Minibinder variants against an Enterobacteriaceae DUF3757 protein

A loop leucine, touched by three helices of the starting minibinder, sits at the heart of this site on a DUF3757 domain-containing protein from Enterobacteriaceae.

Target sequence: MWWSKTLILGSLAWLFSSSVFAGKVSCPPVLKEGNKTHRMNLVDVFVGPPEERASLLPDTDEKMVWTLKDSQDYAKKHNTSVFLVCQYKGTHKTATVKVPTTAQKCSAWYGDSKEELYASCE

Starting binder, 70 residues: MTNNEKALIVARRLKAEGRTTPEEIVAALEENFSPRFLRHFEGPFGGTPEEAARNVRGMVAYLARIKADQ

The two are predicted to dock like this:
Amino acid sequence: MWWSKTLILGSLAWLFSSSVFAGKVSCPPVLKEGNKTHRMNLVDVFVGPPEERASLLPDTDEKMVWTLKDSQDYAKKHNTSVFLVCQYKGTHKTATVKVPTTAQKCSAWYGDSKEELYASCE
Amino acid sequence: MTNNEKALIVARRLKAEGRTTPEEIVAALEENFSPRFLRHFEGPFGGTPEEAARNVRGMVAYLARIKADQ
């Protein structure tokens, strides 16, 4: 019965939106829903809340890298933030991570297998 | 050329050609981007042509605003 406990954890989600001062943030590589685990299988970068649809593509086909200089300048001017949005296989649930204003690049990469996607911004 | 610059070029071409339906937008993306990048156009909102087109329009509007500020 994960959803009733999730409702209680709704106020804890506010705590997870606290600023990160280390200059680096990451997607959780795995998301747990009750007894199920879901591996991250896609990462998007948005400028402002994802509902505003201001997303970025990775810079090139060869590397999953997002250069953030222009986006951070825009976010500062418009009093908003860059967001890392982590998507997971087998669920519609996402993790949304606020990117520190000092971060200039997001990256995604695969580990030892193509089922091991990682992502961070710094 | 970055993928974002390419997306803006594709979007300008679509507008000039009057190809503005969700299905036309998705077809143009499939013609111009590798399959592994098509999921980024759908974003976290679902896989319908309407949602993909809405996400693409938001992306393109943002990219055009940034470009104009330079």

All structures and binding outcomes here are predicted rather than measured. Each round tests one mutation against the baseline, the best design so far. Residues belong to the binder unless marked as the target's.

Round 1. Does the Phe37Glu variant gain or lose affinity? It loses predicted affinity and is set aside. In helix 3, Phe37 rests against target Pro58 and Asp61. Glutamate gives up the proline contact and brings a negative charge near the aspartate, both plausible costs.

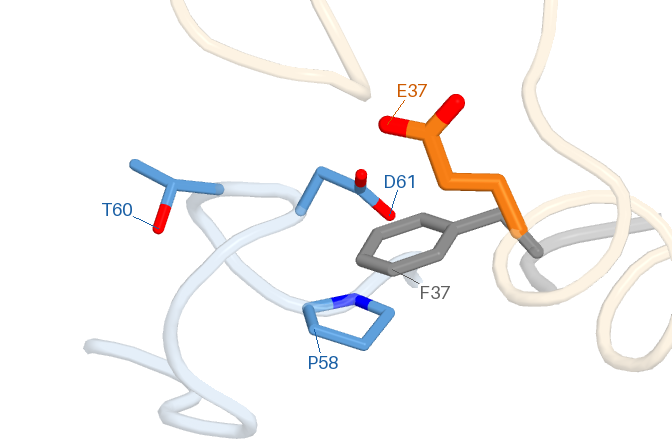
Phe37Glu near target Pro58, Thr60 and Asp61, with the old side chain gray, the new one orange and target residues blue. In every panel, a dashed line is a polar contact in that particular model; some don't hold up in repeat predictions, and the text doesn't count them.

Round 2. What is the binding consequence of Gln70Lys? Predicted binding is essentially unaltered, so glutamine stays. The binder's last residue exchanges a hydrogen bond to target Asp70 for a salt bridge, while Ile66 loses touch with that aspartate. A charge pair at a chain end may be worth little.

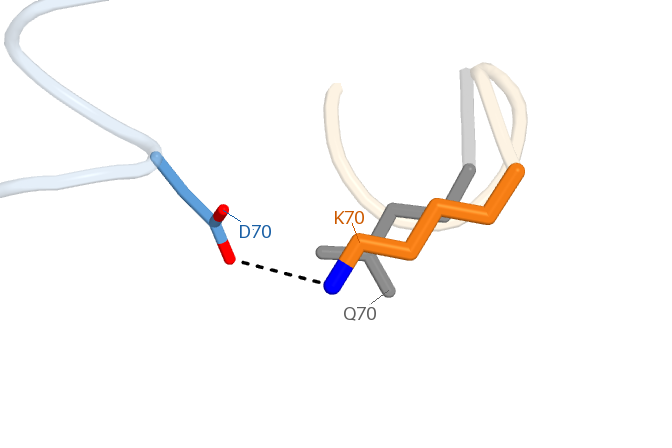
Gln70Lys beside target Asp70.

Round 3. Does Asn4Ala impair binding? Yes, modelled binding is severely impaired, and asparagine stays. From helix 1, Asn4 lies against target Leu56 and Leu57 and hydrogen-bonds to the latter's backbone. Alanine keeps none of these contacts, which probably explains the loss.

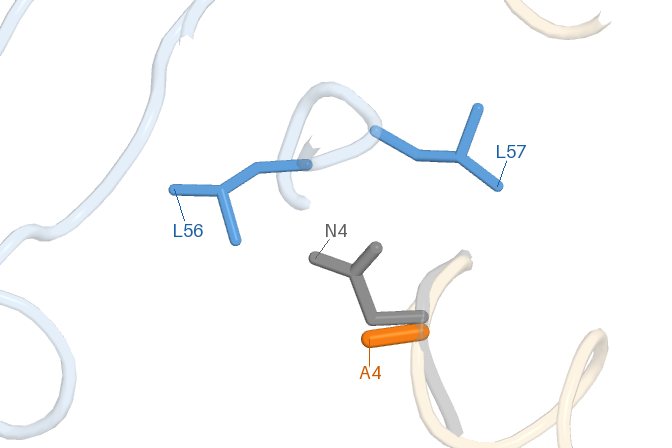
Asn4Ala with target Leu56 and Leu57.

Round 4. What does Ile66Leu do to binding? It strengthens predicted binding and enters the baseline. Both side chains reach from helix 4 to target Asp70 and Tyr74, but Asp69 now touches target Lys77 and hydrogen-bonds to target His78. Leucine's different branching may help the helix end settle.

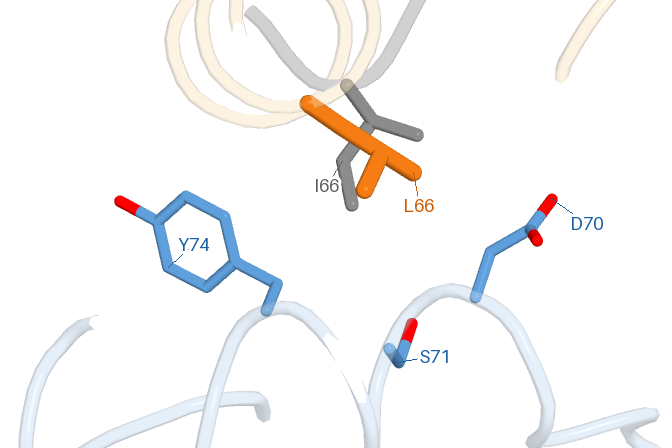
Ile66Leu with target Asp70, Ser71 and Tyr74.

Round 5. Does the Met59Tyr variant gain or lose affinity? Computed affinity falls sharply, so methionine remains. Tyrosine, in helix 4, still meets target Leu57 but loses methionine's backbone-to-backbone hydrogen bond with target Arg53. Contacts also shift along helices 1 and 3, suggesting that the rigid ring disturbs the wider fit.

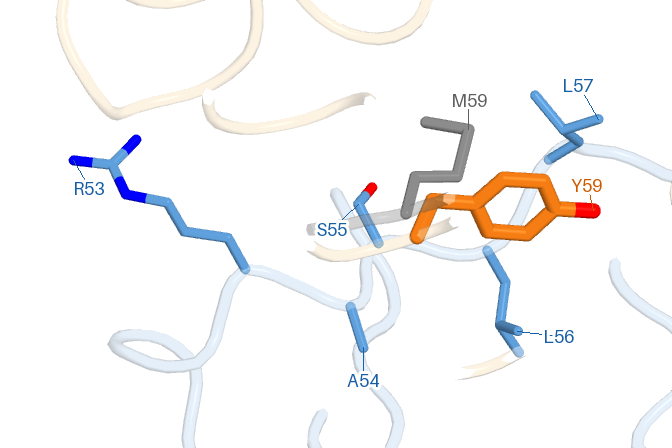
Met59Tyr along target residues Arg53 to Leu57.

Round 6. What is the consequence of Arg65Tyr? Predicted binding is greatly reduced, and the baseline stands. In helix 4, Arg65 lies against target Tyr74 and hydrogen-bonds to it. The new ring touches target Tyr74 and His78 but lacks that bond, and Asp69 and Gln70 each lose an interaction. Aromatic packing seems a poor substitute here.

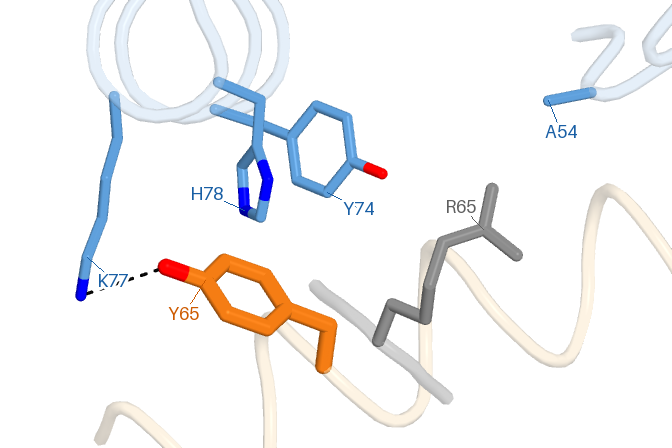
Arg65Tyr with target Tyr74, Lys77 and His78.

Round 7. Does Phe45Asp impair binding? No, modelled binding is left intact, though the mutation is not kept. This loop position loses its contacts with target Phe46, Pro50, Glu51 and Arg53. Neighbouring Pro44 also leaves its packing partners, gaining a backbone hydrogen bond to target His92. The loop's packing may matter less than it appears.

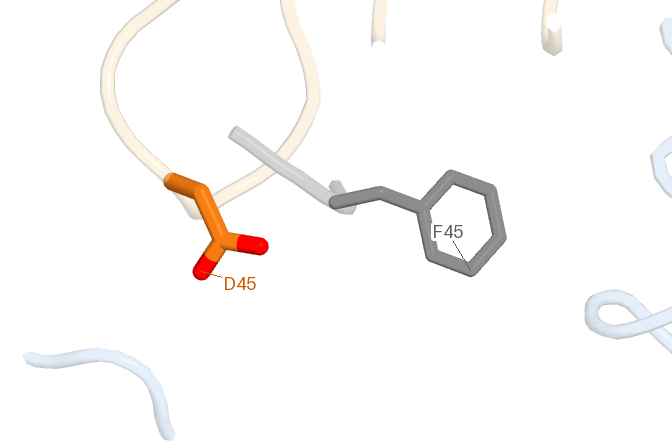
Phe45Asp, with the old binder laid onto the new pose.

Round 8. What does Asn55Phe do to binding? It weakens predicted binding greatly and is dropped. Asn55, in helix 4, hydrogen-bonds to target Arg53. Phenylalanine instead presses against target Phe46, Arg53 and Ser55, while binder Phe45 parts from target Phe46. The lost bond or added bulk may outweigh the new packing.

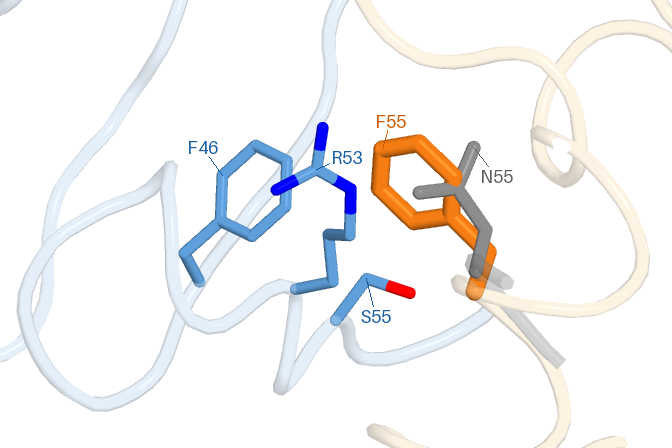
Asn55Phe with target Phe46, Arg53 and Ser55.

Round 9. Does affinity rise or fall with Phe41Lys? It falls steeply in the prediction, so phenylalanine stays. The helix 3 ring covers target Leu57, whereas lysine finds no lasting partner. Adjacent His40 loses its hydrogen bonds to target Val43 and Asp44 and its contact with target Pro58, suggesting that the hydrophobic contact positions this helix.

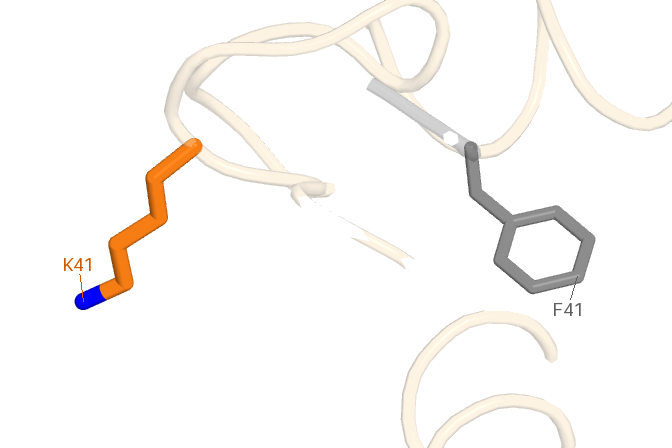
Phe41Lys, with the old binder superimposed on the new pose.

Round 10. What follows for binding from Gly58Tyr? Computed binding is much reduced, and glycine remains. Gly58, in helix 4, only grazes target Arg53 and Ala54. Tyrosine leans on that arginine, but Met59 loses its backbone bond there and Asp69 lets go of target Lys77 and His78. The ring probably props the helix away.

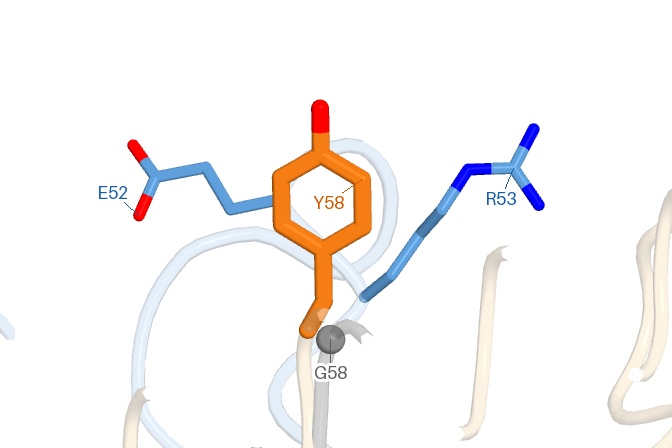
Gly58Tyr beside target Glu52 and Arg53.

Round 11. Does Ala52Ile impair binding? No, it improves predicted binding and joins the baseline. Neither residue at this helix 4 position makes steady contact with the target. Elsewhere, Met59 gains contact with target Ser55 and His40 loses its bond to the backbone of target Val43. These contacts do not explain the gain.

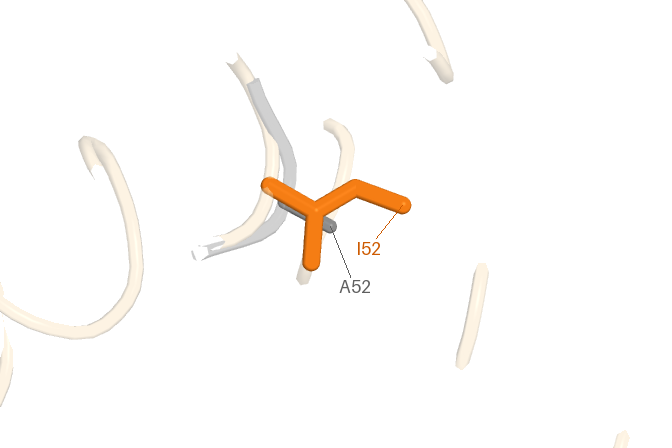
Ala52Ile, with no target residue close enough to draw.

Round 12. What does Tyr62Met do to binding? Nothing notable: modelled binding holds steady, and tyrosine stays. Methionine preserves this helix 4 position's packing against target Val47, Ala54 and Tyr74, but loses contact with target Leu56 and the hydrogen bond to target Ser71. The remaining hydrophobic contact apparently suffices.

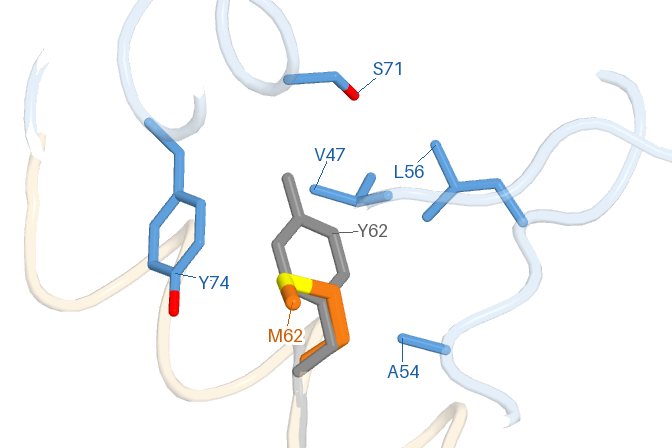
Tyr62Met among target Val47, Ala54, Leu56, Ser71 and Tyr74.

Round 13. Does the Asp69Thr variant gain or lose affinity? Neither; predicted affinity is about the same, and the baseline stands. At the end of helix 4, a salt bridge to target Lys77 and a hydrogen bond to target His78 give way to packing against target Tyr74, perhaps an even trade.

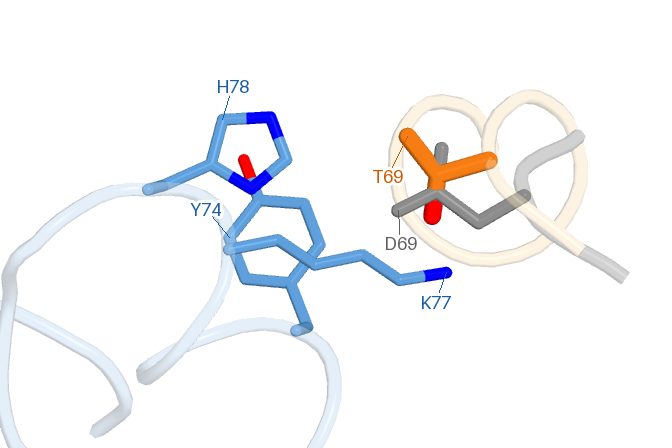
Asp69Thr with target Tyr74, Lys77 and His78.

Round 14. What is the binding consequence of Phe37Tyr? Computed binding is essentially unaltered, so the mutation is not adopted. The ring still meets target Pro58 and Asp61 and adds hydrogen bonds to the backbone of target Thr60 and Asp61. These may merely replace bonds to water.

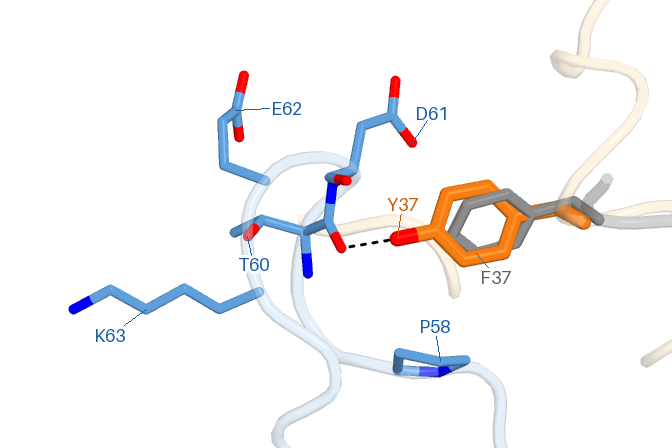
Phe37Tyr near target Pro58, Thr60 and Asp61.

Round 15. Does Phe37Ile impair binding? No, predicted binding improves, and the baseline takes isoleucine. It keeps the contacts with target Pro58 and Asp61 and reaches target Leu57, which Phe33 releases. Ser34, Arg39 and His40 gain hydrogen bonds to target Asp61, Asn41 and Val43, respectively. A smaller hydrophobic side chain may seat helix 3 better.

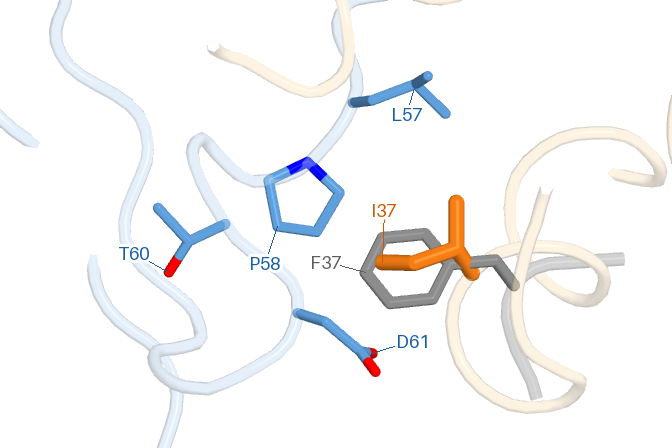
Phe37Ile with target Leu57, Pro58, Thr60 and Asp61.

Round 16. What does Phe45Asp do on this baseline? Modelled binding again holds steady, and phenylalanine stays. Aspartate abandons target Phe46, Pro50 and Arg53 and only brushes target His92, while Pro44 leaves target Phe46 and Val85. As in round 7, this packing looks dispensable.

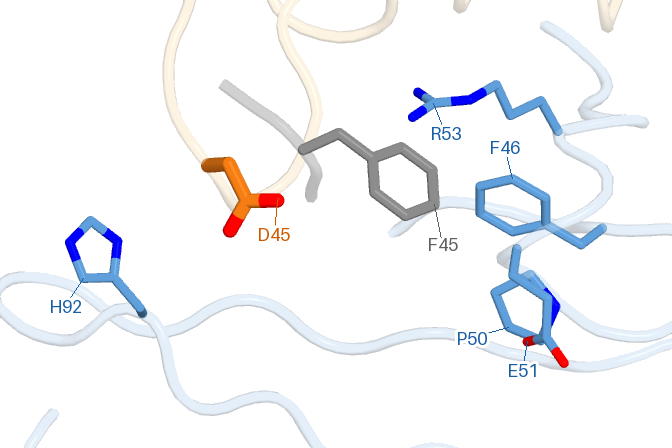
Phe45Asp with target Phe46, Pro50, Arg53 and His92.

Round 17. Does the Arg54Lys variant gain or lose affinity? Neither; expected affinity hardly moves, so arginine remains. Both helix 4 side chains lie against target Arg53 and put a positive charge beside it, so any repulsion probably persists.

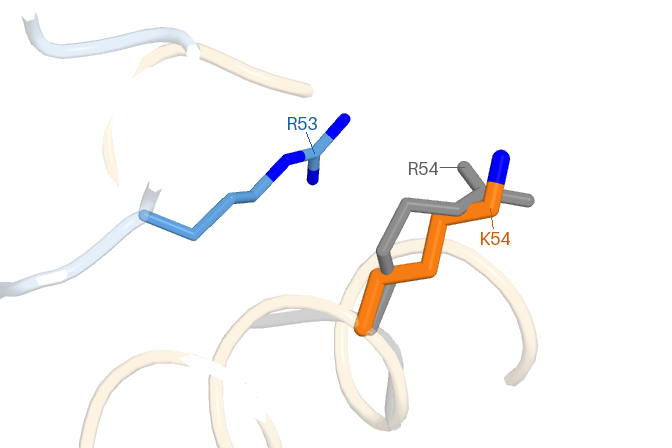
Arg54Lys beside target Arg53.

Round 18. What is the consequence of Arg36Ala? Predicted binding is about the same, and the baseline is kept. Helix 3 loses a salt bridge to target Asp61 and a hydrogen bond to its backbone. Asn3 gains a hydrogen bond to that aspartate, which may compensate.

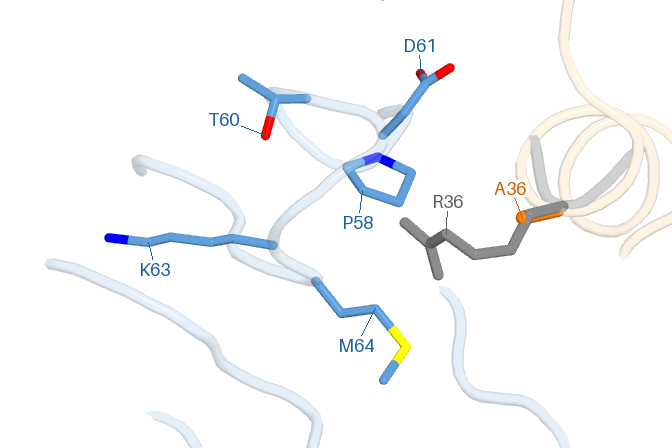
Arg36Ala near target Thr60, Asp61 and Lys63.

The best design overall carries Phe37Ile, Ala52Ile and Ile66Leu. It is predicted to bind far better than the start, with a confidently modelled interface.

Final sequence: MTNNEKALIVARRLKAEGRTTPEEIVAALEENFSPRILRHFEGPFGGTPEEIARNVRGMVAYLARLKADQ

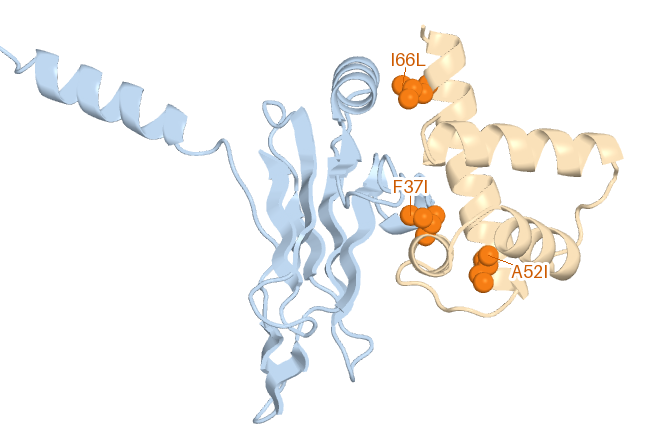
The final complex, with the target pale blue, the binder pale orange and the side chains that differ from the start as orange spheres.

The predictions favor a close fit along the target loop from Arg53 to Asp61. Around target Leu57, that means asparagine at binder position 4 to bond with the backbone, a hydrophobic ring at 41, flexible methionine at 59 and compact, hydrophobic isoleucine at 37. Near target Arg53, they favor a small hydrogen-bonding residue at 55 and glycine at 58. Near target Tyr74, they favor arginine at 65 and leucine at 66. Isoleucine at 52 helps without steady target contact.

Binder positions 36, 45, 54, 62, 69 and 70 each tolerate the substitution tried, and extra polar contacts alone do not ensure a predicted gain. The changes to avoid are a negative charge at 37, alanine at 4, lysine at 41 and aromatic replacements at 55, 58, 59 or 65.